Side-chain changes in a minibinder against a pentapeptide repeat protein

The target was a pentapeptide repeat-containing protein from Eubacteriales, with this sequence: MNGCKGDGCDFSQSTFIASVLEKGTYCYGNFSNTLWKDSSIVQVKLCMAYLSDSKFKKLKFDQVDLTRAEFFHTSLKGVDLSGCLIEGITVSESFSELRGLKIDASQALDIALLLGVKI

Its site was a spread of loops that mixed aromatic rings, charged and small polar side chains, and exposed backbone.

The binder, a 90-residue miniprotein, started as: SSRLLEELFAAIVAVDPEFSDGMADRAREMFAILQRPGDYSEAEVRSALNFFAYLYNRFGSDDDARAAYDAVVGQLPEAVQRSIEELIAQ

Folding the sequences together gives this model.
Amino acid sequence: MNGCKGDGCDFSQSTFIASVLEKGTYCYGNFSNTLWKDSSIVQVKLCMAYLSDSKFKKLKFDQVDLTRAEFFHTSLKGVDLSGCLIEGITVSESFSELRGLKIDASQALDIALLLGVKI
Amino acid sequence: SSRLLEELFAAIVAVDPEFSDGMADRAREMFAILQRPGDYSEAEVRSALNFFAYLYNRFGSDDDARAAYDAVVGQLPEAVQRSIEELIAQ
């Protein structure tokens, strides 16, 4: 009875200042048009979540499941996704969101596949 | 995917050339869910409703994109259409 809180919920246009999102599930959650400042997301499931049109100002991701999460028009500059699950994430056609993103070397395949490289 | 979805994507790309193949693939998945919502979990159906409300809010100010959107949504079950309209109205 624990899997339904936050999954598919609408958090669009919300502002998260000095906020900590910890140990929850928000798969398929709508976080579009959100502002995150000085915040952390820790041990959270955000699989299939919509993070489009958002702004991240000092947002930490620690052990987050971002499988197939969507970042359309959301810059990841200065974001560190090492230690997260990033398989299947999507961005805009220019891939501009990825500029300045930090990953671990073990995640290079995920980025190559996102860029359309065939393996 | 239906021809109407591809016309919607073309109209969206004309408004925003950054609309990617990944976004189009997501829209095809969400549309399939909304065609048969009884075959999917409540969370999946809510996600698909939210996604189509997002598309309307993001791209529906353009007349061509709105017309293509309305044609696509018009193929969905009436209850689904009402649910999308309620989300947009919020």

It met the target through a loop (positions 16 to 20) and helices 2 and 3. All structures and changes in binding described here came from computation, not measurement. Each mutant was made from, and compared with, the best design so far, called the incumbent. Mutations always refer to the binder.

1. D21R+S47G gave a large predicted gain and became the incumbent. In helix 3, serine had rested against target Y28 and hydrogen-bonded to Y50; glycine bonded to Y50 through its backbone. Position 21, in helix 2, only grazed target E93 either way. Binder F19, M23 and R26 gained contacts with target F72, T90 and M48, respectively, so removing a side chain may have let the surfaces settle closer.

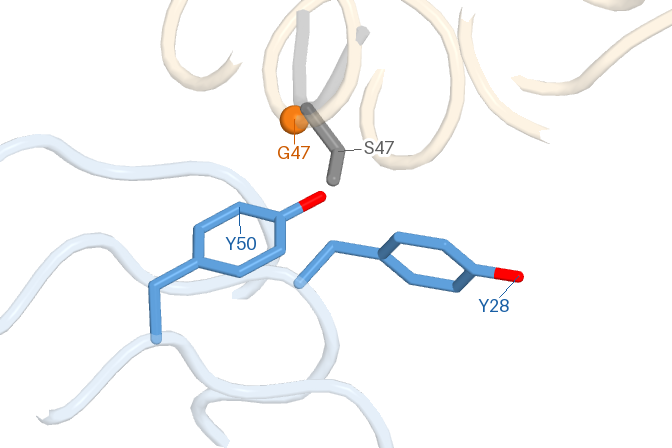
S47G beside target Y28 and Y50, with the old side chain gray, the new one orange and target residues blue. Throughout, dashed lines are the polar contacts of just the one model drawn; the description keeps to bonds found in a majority of the models.

2. E18D+Y54F was predicted to bind far worse. In the loop, E18 had hydrogen-bonded to the backbone of target E93 and S94 through its side chain, and the shorter aspartate lost these bonds. In helix 3, removing the tyrosine hydroxyl ended a hydrogen bond to target D53. Either loss could have mattered.

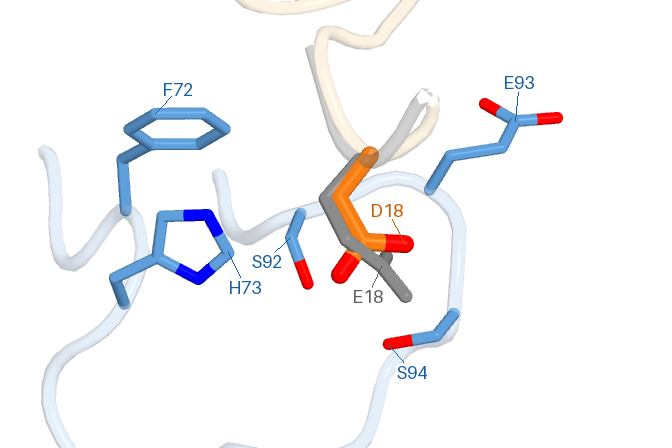
E18D among target F72, H73 and S92 to S94.

3. A53K+F59Y was a better predicted binder, and both helix 3 mutations were carried forward. Alanine had made no steady contact, whereas the long, positive lysine formed a salt bridge with target D10, a plausible source of the gain. Y59 only brushed target F72, where phenylalanine had packed, but binder Y54 now reached that ring.

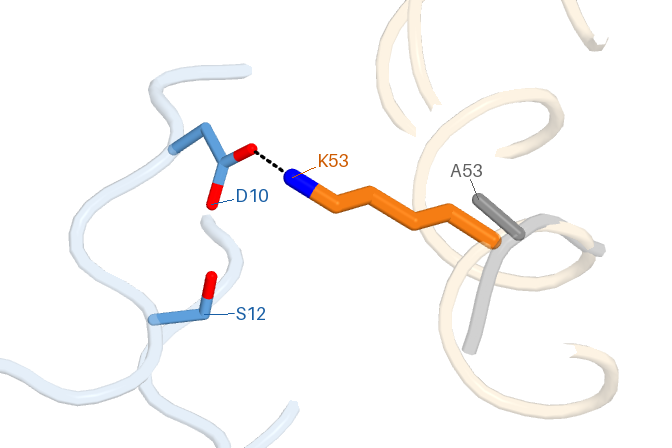
A53K with target D10 and S12.

4. E18D+M23E brought a large predicted loss. The binder could not be placed reliably, so its new contacts were unknown. M23, in helix 2, had lain against target E70, F72 and T90. A carboxylate there may have been repelled by E70, compounding the shortening at position 18.

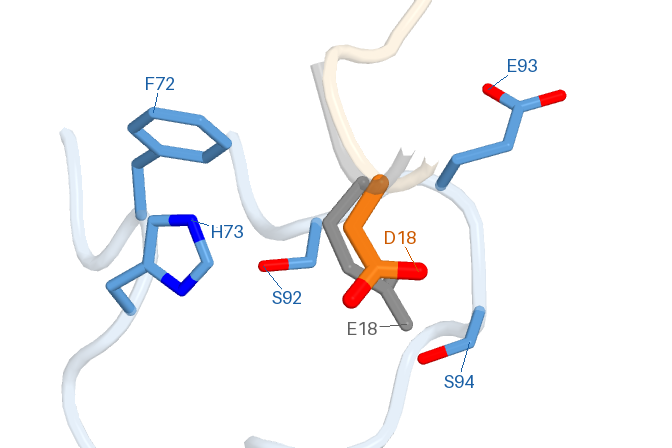
E18D, laid onto the earlier design's pose, near target H73 and S92 to S94.

5. E18D+S20A was inferior by the score. Aspartate kept hydrogen bonds to target S94 this time, but lost the side-chain bond to the E93 backbone. Alanine, lacking a hydroxyl, gave up the loop's bond to the backbone of target V91, along with serine's contacts with S92 and E93. A new salt bridge from binder R21 to target E93 evidently did not compensate.

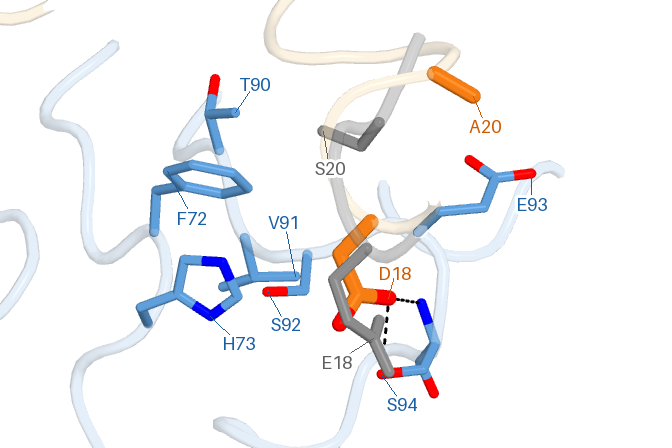
E18D+S20A beside target H73 and T90 to S94.

6. F19Y+Y59I made a much poorer predicted binder. Loop position 19 still leaned on target F72, but isoleucine at 59 had no steady contact, and binder M23, N50 and Y54 each lost some packing. The small local changes did not readily explain so large a loss.

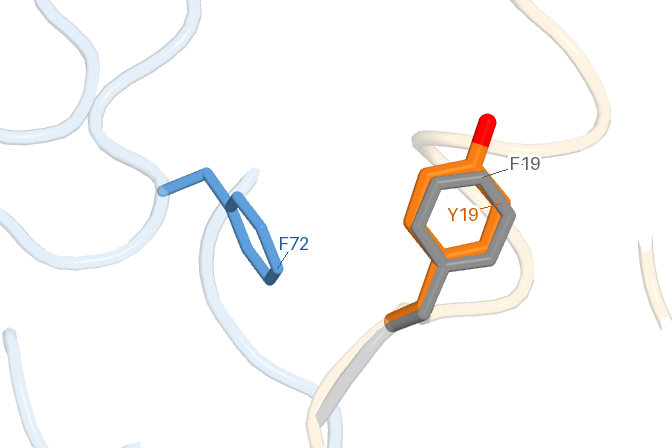
F19Y next to target F72.

7. E18L+G22H was predicted to bind worse. Leucine still touched target H73 and S94 and kept the main-chain bond to E93, but its nonpolar side chain could make no hydrogen bonds. In helix 2, histidine settled against target T90, which glycine had scarcely reached, while binder M23 lost that contact.

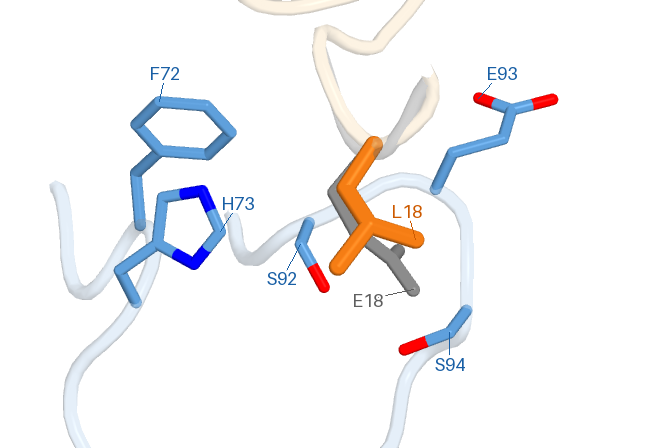
E18L with target F72, H73 and S92 to S94.

8. E18Q+A43H+E44W was far inferior by the score. Glutamine retained hydrogen bonds to target S94, but not the side-chain bond to the E93 backbone. In helix 3, H43 stayed on target D7 and added Y28, which position 44 continued to touch. The lost charge or the two bulkier side chains could have been responsible.

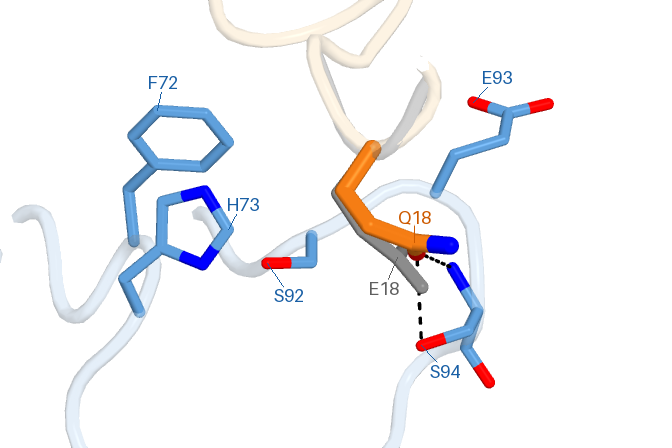
E18Q facing target F72, H73 and S92 to S94.

9. R26Y+N50T+R58F produced a large predicted loss, with no dependable placement of the binder. In the incumbent, R26 of helix 2 had bonded to the backbone of target R68. From helix 3, N50 had bonded to the backbone of target G8 and C9, and R58 had formed a salt bridge with target D53. Replacing them together probably removed too much polar anchoring.

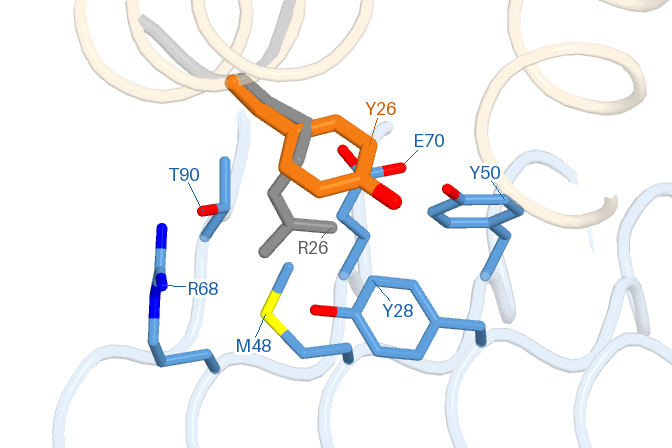
R26Y, laid onto the earlier design's pose, near target M48, Y50 and R68.

10. G47L+Y54K was predicted to bind much worse. Leucine added packing against target Y28, M48 and Y50, while lysine traded tyrosine's broad contact for a hydrogen bond to target N33 and a salt bridge with D53. However, the binder's loop lost contacts with target F72 and H73. Bulk at position 47 may have shifted the binder, so that local additions cost contacts elsewhere.

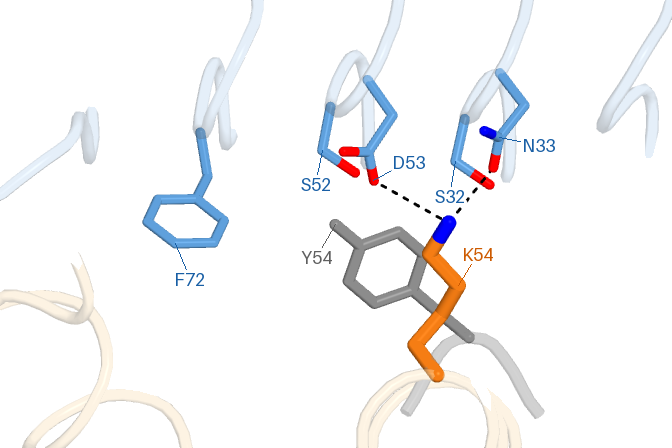
Y54K among target S32, N33, S52, D53 and F72.

11. N50F+Y54N+E85R was superior by the score and became the incumbent. Phenylalanine gave up asparagine's bonds to the target backbone but spread across target G8, C9, D10, N30 and Y50. The smaller N54 left target S52, D53 and F72 and hydrogen-bonded to N30 and S32. R85, in helix 5, made no steady contact, so the helix 3 pair was the likelier cause.

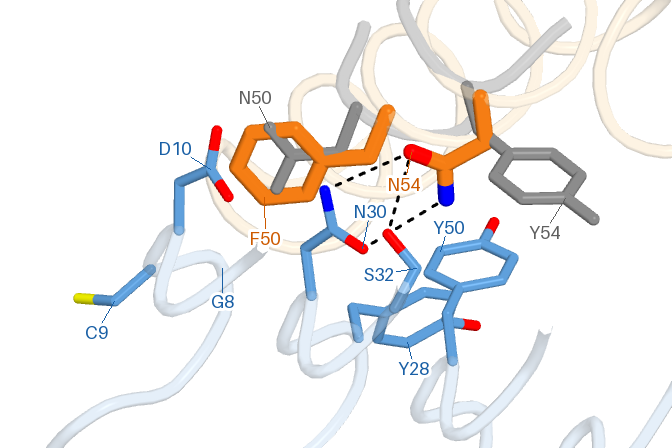
N50F+Y54N with target G8 to D10, N30, S32 and Y50.

12. R26M+E44S led to a predicted loss. Methionine lay against target Y50, E70 and T90, but could not replace arginine's hydrogen bonds to the backbone of target M48 and R68. Serine at 44 still touched target Y28, which pointed tentatively to the missing arginine.

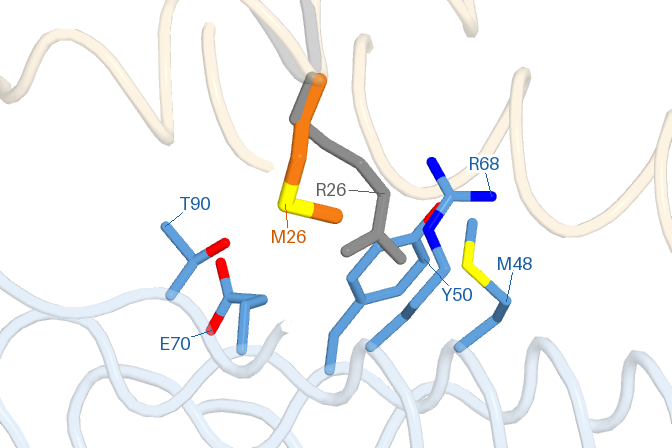
R26M beside target M48, Y50, R68, E70 and T90.

13. M23Y+F50S was a poorer predicted binder. Tyrosine kept methionine's contacts with target E70 and F72 but not T90. Serine still met target N30 and Y50, yet seemed too small to cover G8, C9 and D10 as the ring had.

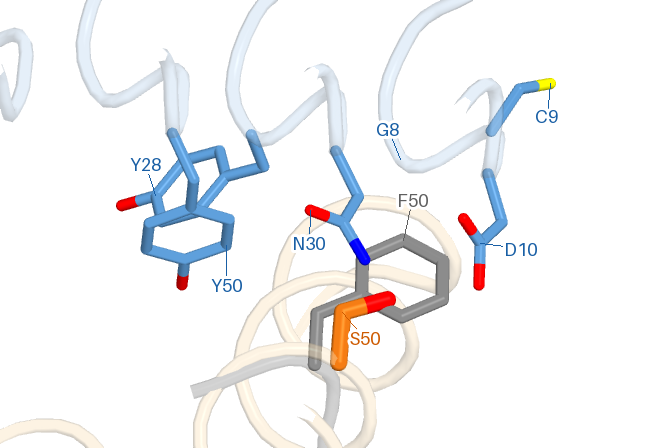
F50S with target G8 to D10, N30 and Y50.

14. E18S+R58N was predicted to bind worse. Serine hydrogen-bonded to target H73 but no longer reached S92 or S94. Asparagine offered a neutral hydrogen bond to target D53 in place of arginine's salt bridges with D53 and E70. Both positions had lost length and charge.

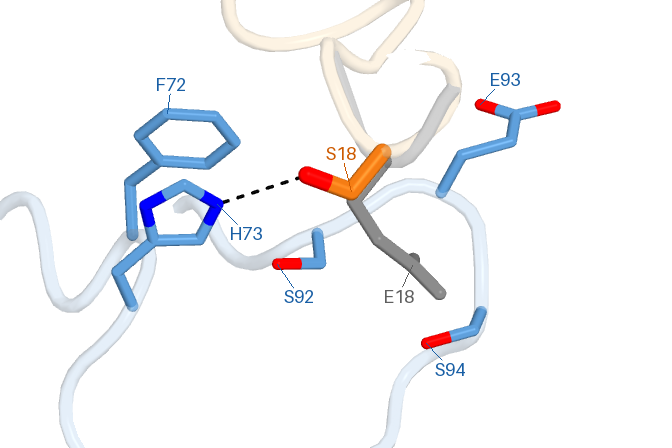
E18S near target F72, H73 and S92 to S94.

15. R26V+E44Y was much inferior by the score, and no trustworthy complex emerged. Short, nonpolar valine could not have supplied arginine's bonds to the target backbone. Tyrosine at 44 might also have crowded target Y28, where glutamate had rested.

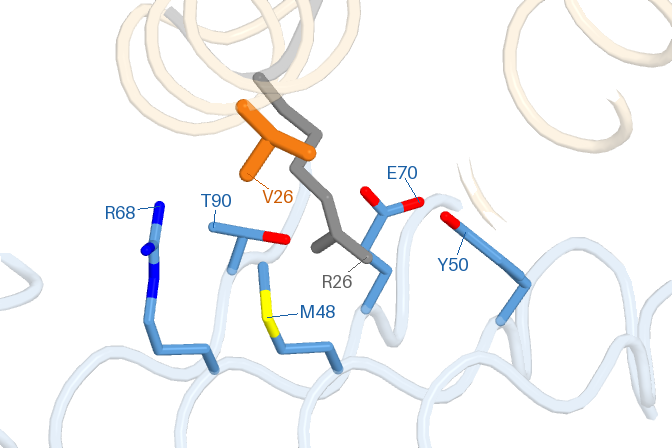
R26V with target M48, Y50, R68, E70 and T90.

16. G22Y+R26L+N57Y gave a large predicted loss and left the binder's placement uncertain. G22 and helix 3 residue N57 had only skimmed target T90 and Q13, respectively. Any cost of the new rings could not be separated from that of losing the hydrogen-bond donors of R26.

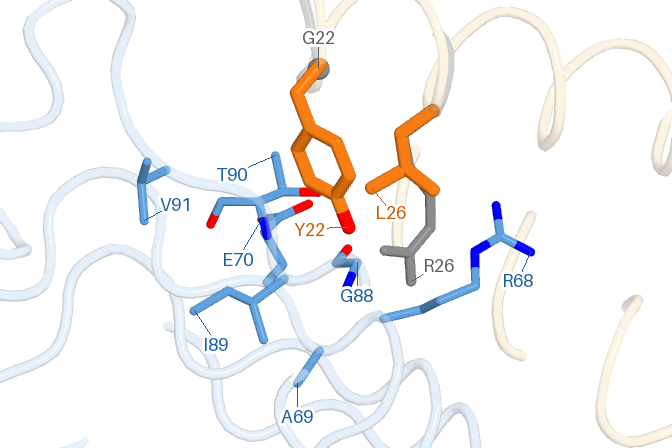
G22Y+R26L, laid onto the earlier design's pose, near target R68 to E70 and G88 to V91.

17. F50N+R58Y made a far poorer predicted binder. Asparagine bonded to the backbone of target G8 and Y28, but surrendered the ring's packing over G8 to D10. Tyrosine bonded to target S52 and touched D53 without replacing the salt bridges to D53 and E70. The new hydrogen bonds were apparently a poor exchange.

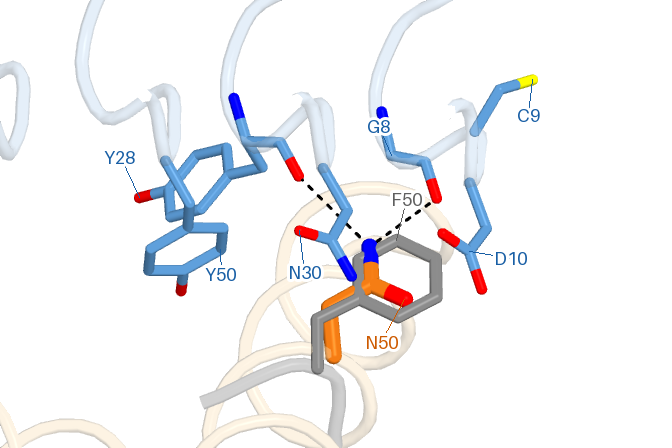
F50N among target G8 to D10, Y28, N30 and Y50.

18. R21E+S83A left predicted binding about the same, and the incumbent stayed. Position 21 bonded to target E93 through its backbone both before and after, which probably explained why reversing its charge was tolerated. Position 83, in helix 5, had no steady contact in either form.

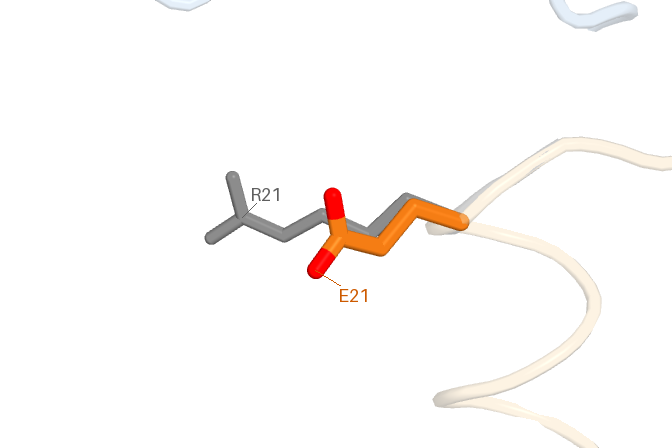
R21E, with no target residue close enough to be drawn.

The best design was mutant 11, which carried D21R+S47G+N50F+A53K+Y54N+F59Y+E85R and was predicted to bind far better than the start. Its sequence was: SSRLLEELFAAIVAVDPEFSRGMADRAREMFAILQRPGDYSEAEVRGALFFFKNLYNRYGSDDDARAAYDAVVGQLPEAVQRSIRELIAQ

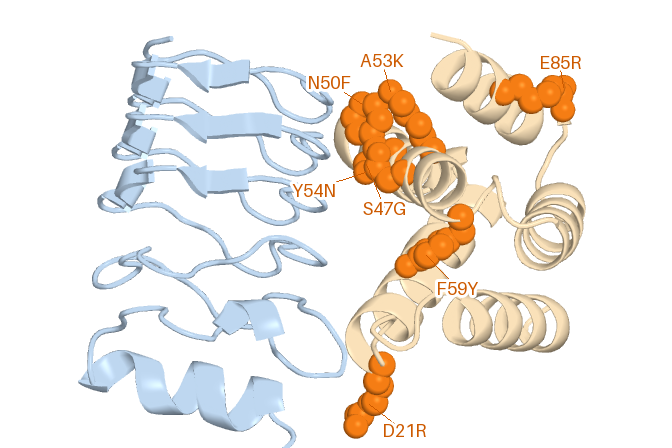
The whole final complex, with the target pale blue, the binder pale orange and side chains that differ from the start as orange spheres.

Because mutations always came in groups, the preference at any one position remained an inference. In the binder's loop, the predictions favored glutamate at 18 and serine at 20, both hydrogen-bonding to the target's V91 to S94 stretch, with phenylalanine at 19 against target F72. In helix 2, they favored a flexible, nonpolar methionine at 23 and arginine at 26, which bonded to the backbone of target M48 and R68. Every mutant that replaced E18 or R26 was a poorer predicted binder.

In helix 3, the predictions favored glycine at 47, an aromatic ring at 50 over target G8 to D10, and, alongside that ring, a small polar asparagine at 54. Long, positive side chains suited the target's acids, with binder K53 facing target D10 and binder R58 facing target D53 and E70. The predictions argued against shortening or neutralizing binder E18, R26 or R58, putting an acid at 23, adding bulk at 47, or shrinking the ring at 50.